# Supplementary Note: Sequential Mutation of a Nanobody Against the Cell Division Protein SepF

## The site and the starting design

The chosen surface of SepF, a bacterial protein that helps tether the cell division machinery to the membrane, posed a mixed chemical problem. A helix offered greasy side chains set among lysines, an arginine and a glutamate. Beside it ran a strand with exposed backbone, ending in a cluster of acidic residues. A binder had to cover the greasy patches, match charges of both signs and pair with the strand.

Target, SepF (possibly one domain of it): MVKQLIEKLKGIKGKIMQPKEGGSSEEFVELEPIPKKPAAKIYCEKYTLEEFEDVKYILNALRTGYVITIINIKPLAEKSRVELQRAINKIKKTTETLDGQVIAIDEDWVIAAPGFVEIRKGQKGSVE

Starting binder, a nanobody: QVQLVETGGGLVQTGGSLRLSCKASGRNFDLYSMGWFRQAPGKERDFVAKIGVIGDTTTYADSVKGRFTISRDNASNMVYLLMNNLKPEDTAVYYCAADSWLSTGSGSWEDYDYWGQGTQVTVSS

The predicted pose of the binder on its target:
């Protein structure tokens, strides 16, 4: 017997549903795995730079083209300013290749975003 | 927070020179693009010069090209404006400013998030 999607939706989890008295167990049939094709979802992902090598995860996320990276730079900044500068330069170069933007937020955070994103300052009624 | 303090202003005769200094405090000063702006009485702040995060680029207003030089020393958290061949029209309060946009150059004062209190430069005839 084919479990119908409609019955599954009506059975919204837990509960007690209005199960028929027939005691039919809710058959859970895994439909064909659907490739994730979200309707243009944009992801924000938090990263922490503890070592220079952590940059690779940020760059991989940026290269997908759909991830905004929110980066805590404080641990690396406290360890080595030279390594922080190398990491930031690498993030900047990759982001610019993607036509994206990189902005510092206060002292400890950087946002890098791919090219479909435009980072803007909040406005107080400015023109242009 | 980045805090900026300008020094080096003063009175100078036409044709003279001054070097302005800007001391930045706070962490990660070397992540910010830096600029100098100036404001004459009754006028809006005008762009003077800017320098990229690691000193990789410099941009000057046309009125100061060839006379002014911006530089930075990230080891000491300093930004400098060397002003040569000064003219009376250079008289203004000069402001140091920090821009948090790491990937985009800007000459607009509206893009700068942190400002010093300014230092007066007066060029006498």
């Amino acid at each position: 017997m084919v479990k119908q999607l409609i019955e599954k939706l009506k059975g919204i989890k837990g509960k007690i549903m209005q199960p028929k008295e027939g005691g039919s167990s809710e058959e859970f049939v895994e439909l064909e795995p659907i490739p994730k094709k979200p309707a243009a979802k944009i992801y924000c992902e938090k990263y922490t730079l503890e070592e220079f090598e952590d940059v690779k995860y940020i760059l991989n996320a940026l290269r997908t083209g759909y991830v905004i990276t929110i980066i805590n730079i404080k641990p690396l900044a406290e360890k080595s300013r030279v390594e922080l500068q190398r990491a930031i330069n690498k993030i900047k170069k990759t982001t610019e290749t993607l036509d994206g933007q990189v902005i510092a937020i206060d002292e400890d955070w950087v946002i890098a975003a791919p090219g479909f994103v435009e980072i803007r300052k909040g406005q107080k009624g400015s023109v242009e | 927070q980045v805090q900026l303090v300008e020094t080096g202003g003063g009175l100078v005769q036409t044709g003279g020179s001054l070097r302005l200094s800007c001391k930045a405090s706070g962490r990660n000063f070397d992540l910010y693009s830096m600029g100098w702006f100036r404001q004459a009485p009754g006028k809006e702040r005008d762009f003077v010069a800017k320098i990229g995060v690691i000193g990789d680029t410099t941009t000057y207003a046309d009125s100061v090209k060839g006379r002014f030089t911006i530089s930075r020393d990230n080891a000491s958290n300093m930004v400098y404006l060397l002003m040569n061949n000064l003219k009376p029209e250079d008289t203004a309060v000069y402001y140091c400013a920090a821009d948090s946009w790491l990937s985009t150059g800007s000459g607009s004062w509206e893009d700068y998030d942190y400002w010093g209190q300014g230092t007066q430069v007066t060029v006498s005839s």

Both chains were numbered sequentially from their first residue, so the binder's numbers do not follow an antibody scheme.

In the starting model, CDR1 of the binder spanned the target's helix and acidic cluster. R27 formed a salt bridge with target E107 and D108, D30 paired with target R81, and L31 packed against target I88. The side chains of N28 and Y32 hydrogen-bonded to the backbone of target E107 and D106. In CDR3, S100, L102 and S103 paired backbone to backbone with target A104 and V102, W101 lay over target Q101, I103, I119 and K121, and D113 formed a salt bridge with target K121.

All structures and binding effects described here were computed estimates, not measurements, and would need experimental confirmation. Each round was compared with the running best, which was at first the starting design.

## Round 1: G55D and L102M

Carrying G55D and L102M, the binder was predicted to form an interaction with the target that about matched that of the running best, which was kept. Residue 55, in CDR2, had no steady target contact as glycine or aspartate. In CDR3, M102 kept the backbone pairing with target V102 and reached target I88 and K92, but neighboring S103 lost its own backbone pairing there. One greasy side chain had replaced another, which may be why little changed.

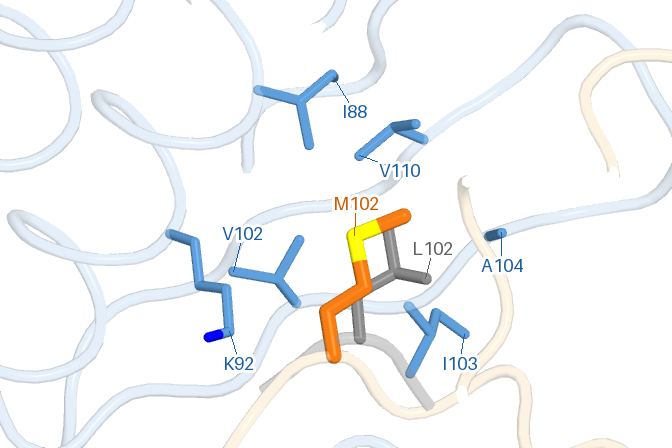
Close-up of L102M near target I88, K92, V102, I103, A104 and V110, with the old side chain in gray, the new one in orange and the target's residues in blue. In every panel, a dashed line is a polar contact in that particular model; the discussion ignores those that don't recur across predictions.

## Round 2: N28D and Y32F

Relative to the running best, N28D and Y32F together were predicted to make the nanobody a poorer binder of the target, and neither was carried forward. Both CDR1 side chains had hydrogen-bonded to target backbone, N28 at E107 and Y32 at D106. The new contacts could not be read, because the model gave no reliable placement. Phenylalanine has no hydroxyl to replace tyrosine's hydrogen bond, and aspartate brought negative charge towards an acidic cluster. The pair left their shares unresolved.

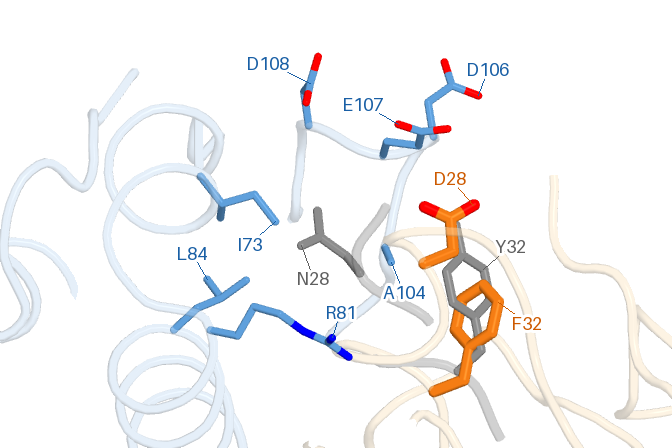
Close-up of N28D and Y32F near target I73, R81, L84, A104, D106, E107 and D108.

## Round 3: L31N

For the variant L31N, the computed outcome was a binder likely looser than the running best, which stayed in place. L31, in CDR1, had packed against target I88 on the helix. No trustworthy pose emerged for N31. The likely reason is polarity: asparagine is a poor substitute for leucine against an isoleucine.

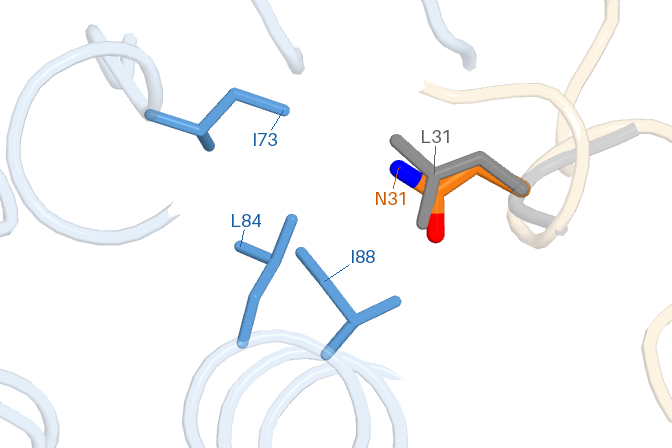
Close-up of L31N, laid onto the pose of the earlier design, near target I73, L84 and I88.

## Round 4: S103T and T104S

For S103T and T104S, predicted binding stayed about where it was, and the running best was retained. In CDR3, T103 still packed on target E96, Q101 and V102, and its side chain still hydrogen-bonded to the backbone of V102, although the backbone pairing there was lost. S104 made only a glancing contact with target E96. Serine and threonine both carry a hydroxyl, which probably explains the small effect.

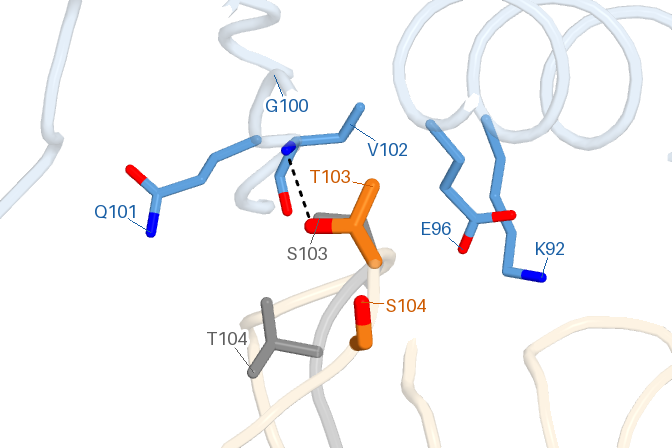
Close-up of S103T and T104S near target K92, E96, G100, Q101 and V102.

## Round 5: S100D and D111S

S100D and D111S were evaluated together, and the resulting nanobody was predicted to be a looser binder of the target than the running best, which was not replaced. S100 had packed on target A104 and paired with its backbone, while the backbone of D111 had hydrogen-bonded to target K121. The variant's pose was too uncertain to show what became of either contact. A larger, charged side chain against an alanine may have contributed, but the two mutations were not separated.

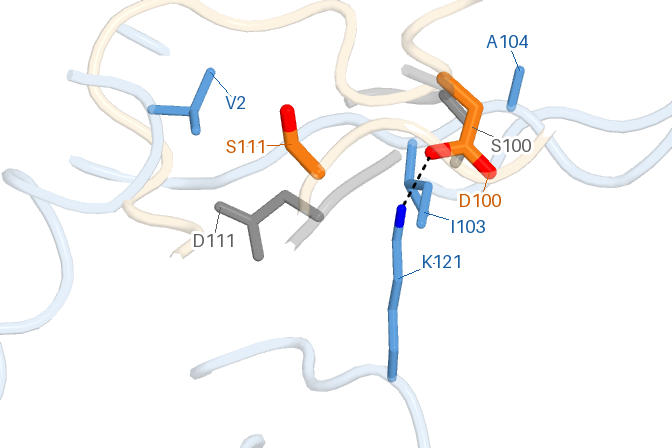
Close-up of S100D and D111S near target V2, I103, A104 and K121.

## Round 6: G55D

With G55D alone, the binder was predicted to hold the target about as firmly as the running best, which was kept. Neither glycine nor aspartate at this CDR2 position had a steady target contact. Nearby, I54 gained packing on target N89, while S103 lost packing on target Q101. A side chain facing away from the target would be expected to matter little.

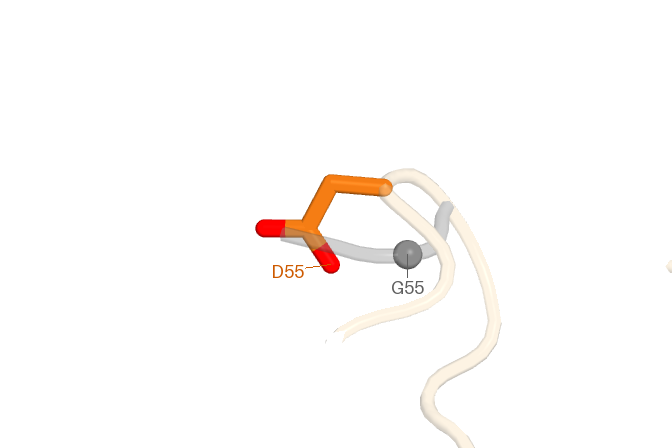
Close-up of G55D, with no target residue close enough to be drawn.

## Round 7: I54V

Carrying I54V, the binder was predicted to form an interaction with the target that about matched that of the running best, so the mutation was not adopted. I54, in CDR2, had only grazed target Q85 and N89, and V54 still grazed N89. Valine is slightly smaller but equally greasy, a modest change at a lightly used position.

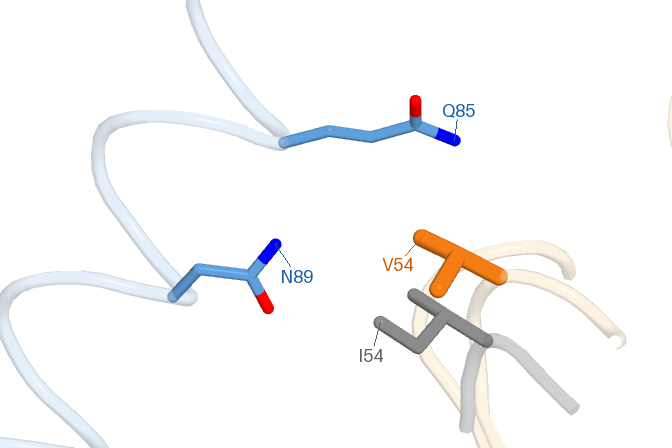
Close-up of I54V near target Q85 and N89.

## Round 8: F29Y

Relative to the running best, F29Y was predicted to make the nanobody a roughly equivalent binder of the target, and the running best stood. Residue 29, in CDR1, had no steady target contact with either side chain. The backbone hydrogen bond from neighboring R27 to target E107 disappeared from the model, with no clear cost. The added hydroxyl apparently had nothing on the target to engage.

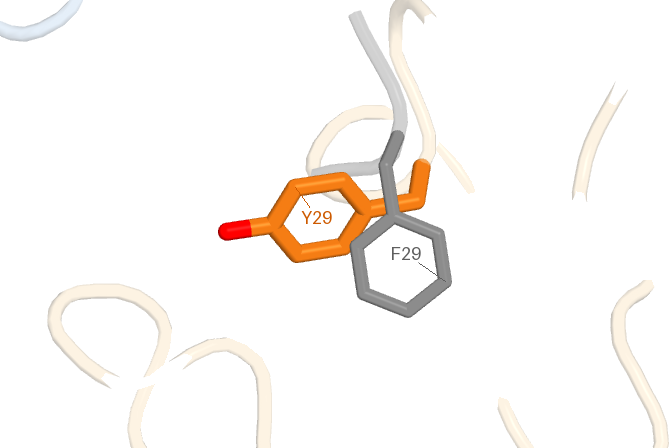
Close-up of F29Y, with no target residue close enough to be drawn.

## Round 9: T104S and G107T

For the variant T104S and G107T, the computed outcome was a binder likely on par with the running best, which did not change. Neither CDR3 position held a steady target contact before or after. Around them, W101 gained packing on target R120 and S103 lost its backbone pairing with target V102. Small changes away from the contact surface were probably of little consequence.

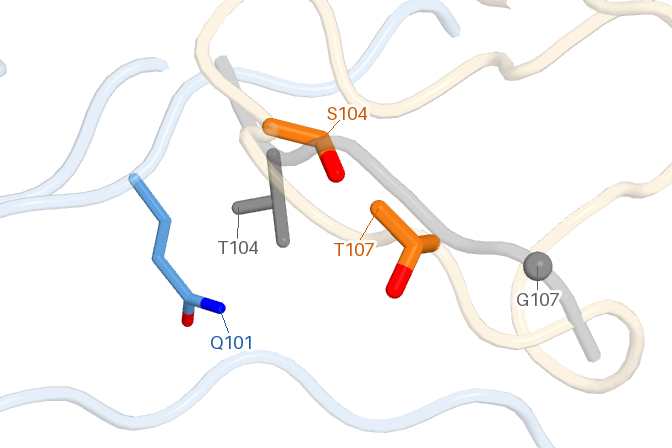
Close-up of T104S and G107T near target Q101.

## Round 10: W101N and S103T

For W101N and S103T, predicted binding went up by a large margin, and the pair became the new running best. W101 had packed on target Q101, I103, I119 and K121, whereas N101 only brushed Q101, V102, I103 and K121. T103 kept its packing and its side-chain hydrogen bond to the backbone of V102. Elsewhere, L31 gained packing on target A104, and N77 a hydrogen bond to target R81. S103T had been neutral alongside T104S, which pointed to W101N without proving it. The thinner contacts at residue 101 did not explain so large a gain.

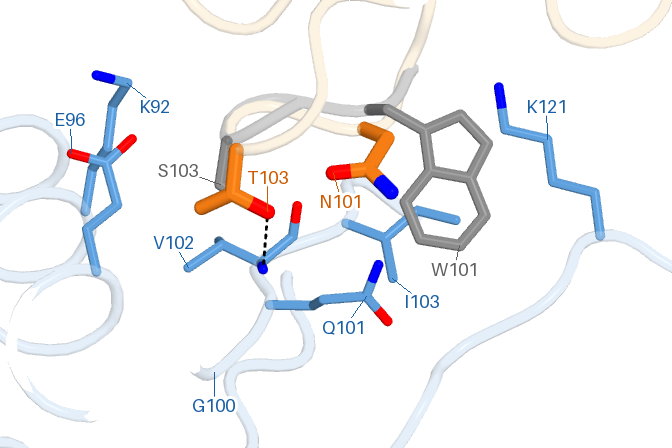
Close-up of W101N and S103T near target K92, E96, G100, Q101, V102, I103 and K121.

## Round 11: I54S and S100V

I54S and S100V were evaluated together, and the resulting nanobody was predicted to be a far looser binder of the target than the running best, which was kept. I54 had packed on target N89, while S54 barely reached it. V100 retained both the packing on target A104 and the backbone pairing. Also gone were the side-chain hydrogen bond from Y32 to the backbone of target D106 and the salt bridge between D56 and target K92. Loss of greasy surface at residue 54 may have contributed, but the pair was never split.

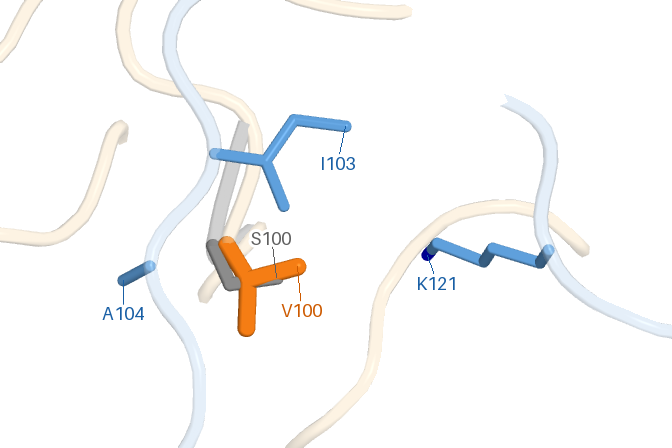
Close-up of S100V near target I103, A104 and K121.

## Round 12: T104I and D113Y

With T104I and D113Y, the binder was predicted to hold the target less firmly than the running best, so neither was adopted. D113 had packed on target K121 and formed a salt bridge with it; Y113 kept only the packing. The backbone of I104 gained a hydrogen bond to target E96. The whole pose shifted, however, and L31 lost packing on target I73. Loss of the negative charge facing K121 is a plausible cause, though not an isolated one.

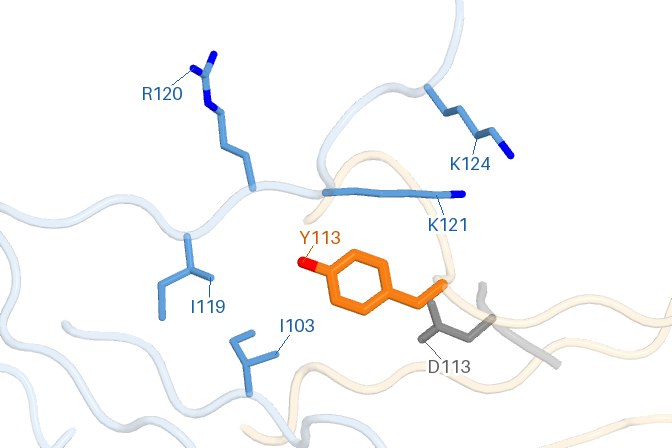
Close-up of D113Y near target I103, I119, R120, K121 and K124.

## Round 13: L102M

Carrying L102M, the binder was predicted to form an interaction with the target that was stronger than that of the running best, and the mutation was carried forward. L102 had packed on target V102, I103 and A104. M102 packed on I88, V102, A104 and V110 and kept the backbone pairing with V102, while L31 gained packing on V110. Methionine's longer, flexible side chain may have suited this greasy groove. Yet the same mutation beside the neutral G55D had made little difference in the starting design, so its benefit seemed to depend on the surrounding sequence.

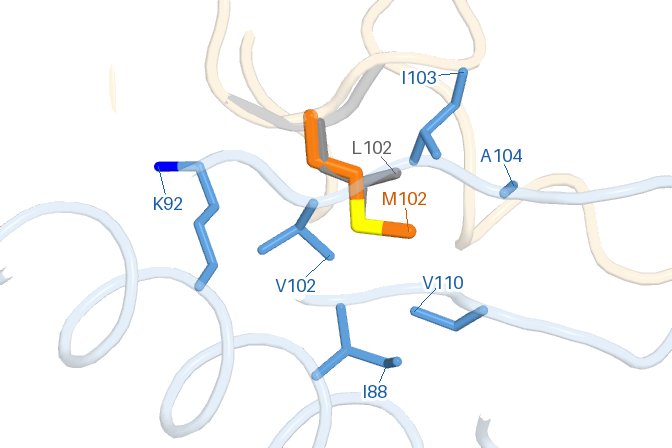
Close-up of L102M near target I88, K92, V102, I103, A104 and V110.

## Round 14: F29G and D113Y

Relative to the running best, F29G and D113Y together were predicted to make the nanobody a far poorer binder of the target, and both were dropped. F29 had only grazed target R81, and G29 had no steady contact. Y113 again packed on target K121 without the salt bridge, and L31 lost its packing on target I88 and A104. The missing charge pair probably mattered, but F29G may also have disturbed CDR1.

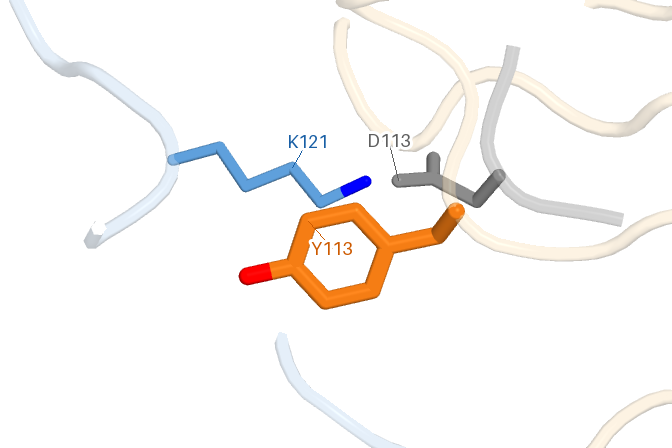
Close-up of D113Y near target K121.

## Round 15: N28D

For the variant N28D, the computed outcome was a binder likely looser than the running best, which remained unchanged. N28's side chain had hydrogen-bonded to the backbone of target E107; D28 merely packed on that residue. Q1 lost its backbone hydrogen bond to E107, and Y32 its side-chain bond to the backbone of D106. Repulsion between aspartate and the target's acidic cluster is the likely reason.

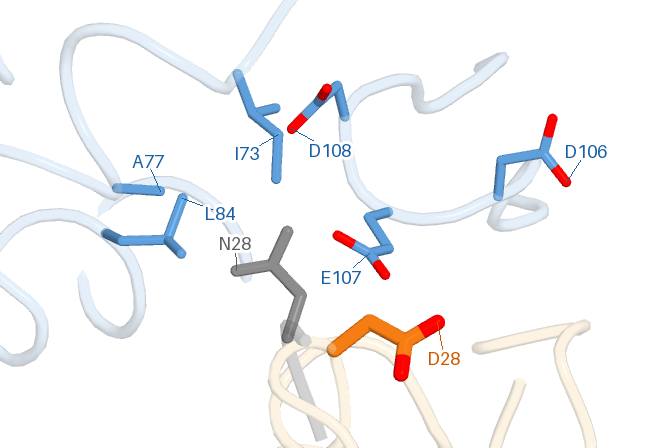
Close-up of N28D near target I73, A77, L84, D106, E107 and D108.

## Round 16: N28I and N101D

For N28I and N101D, predicted binding went up, and the pair became the new running best. I28 gave up the hydrogen bond to target E107 and had no steady contact, but the side chain of R27 now bonded to the backbone of E107. In CDR3, N101 had only brushed its neighbors, whereas D101 hydrogen-bonded to target Q101 and packed on Q101 and I103. That firmer polar contact may account for some of the gain, although the mutations were not tested apart.

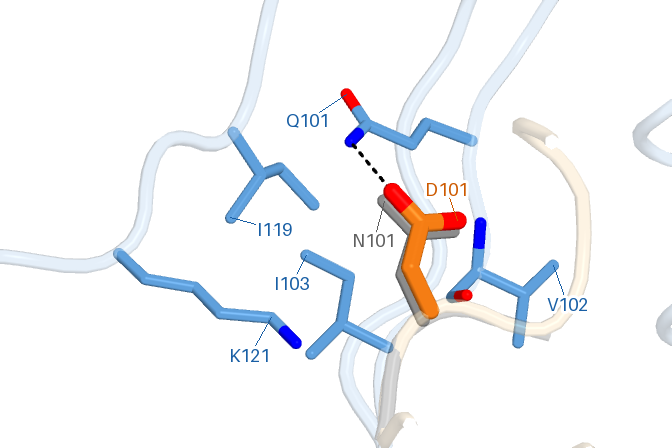
Close-up of N101D near target Q101, V102, I103, I119 and K121.

## Round 17: Y32W

Y32W was evaluated, and the resulting nanobody was predicted to be a looser binder of the target than the running best, which was kept. W32 still packed on target A104 and D106 and still hydrogen-bonded to the backbone of D106. R27, L31 and M102 even gained packing. The contacts therefore did not explain the loss; tryptophan's greater bulk may have fitted less comfortably.

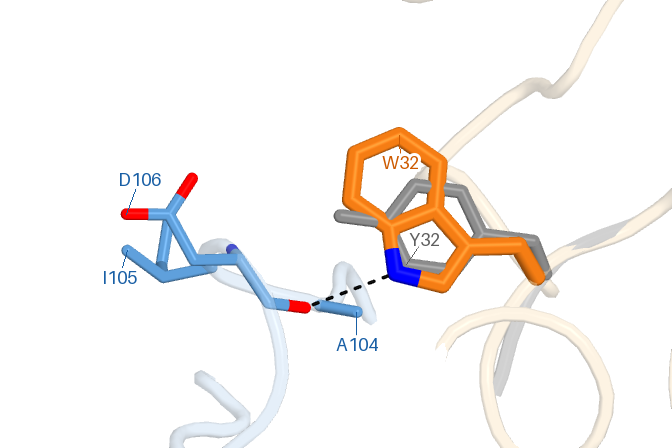
Close-up of Y32W near target A104, I105 and D106.

## The final design

The best design overall was the one reached with N28I and N101D. It differed from the starting binder by N28I, W101D, L102M and S103T, and was predicted to bind far better.

Final binder: QVQLVETGGGLVQTGGSLRLSCKASGRIFDLYSMGWFRQAPGKERDFVAKIGVIGDTTTYADSVKGRFTISRDNASNMVYLLMNNLKPEDTAVYYCAADSDMTTGSGSWEDYDYWGQGTQVTVSS

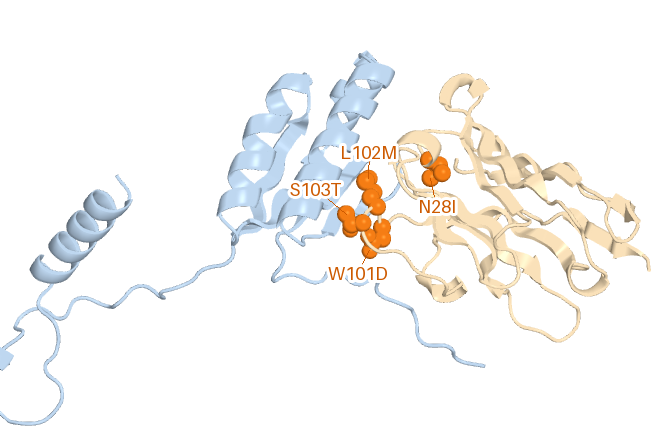
The whole final complex, with the target in pale blue, the binder in pale orange and the side chains that differ from the start shown as orange spheres.

## What this target wants from a binder

The predictions favored a binder whose CDR1 and CDR3 did most of the work. Against the target's helix, residue 31 needed a greasy side chain, since asparagine lost predicted binding. Residue 32 favored tyrosine over tryptophan; phenylalanine was tried only beside N28D, so its effect stayed open. Residue 28 lay near the target's acidic cluster and disfavored aspartate, while asparagine and isoleucine both appeared in successful designs. R27 and D30 made well-matched charge contacts with that cluster and with target R81, but neither was tested by mutation.

Along the strand, residue 102 needed a greasy side chain, with methionine favored once its neighbors had changed. Residue 103 accepted serine or threonine. Residue 101 appeared to favor a small polar or acidic side chain over tryptophan, though each change there came with another mutation. A small residue at 100 looked prudent, because aspartate and valine appeared only in losing pairs.

An acid at residue 113 matched target K121, and tyrosine there was part of two losing pairs. In CDR2, residue 54 tolerated valine, while serine appeared only in a pair that lost heavily. Mild changes at residues 29, 55, 104 and 107 did little, as expected where contact was slight. The main things to avoid were negative charge beside the target's acidic cluster, polar replacements on its greasy helix face and loss of the charge facing K121.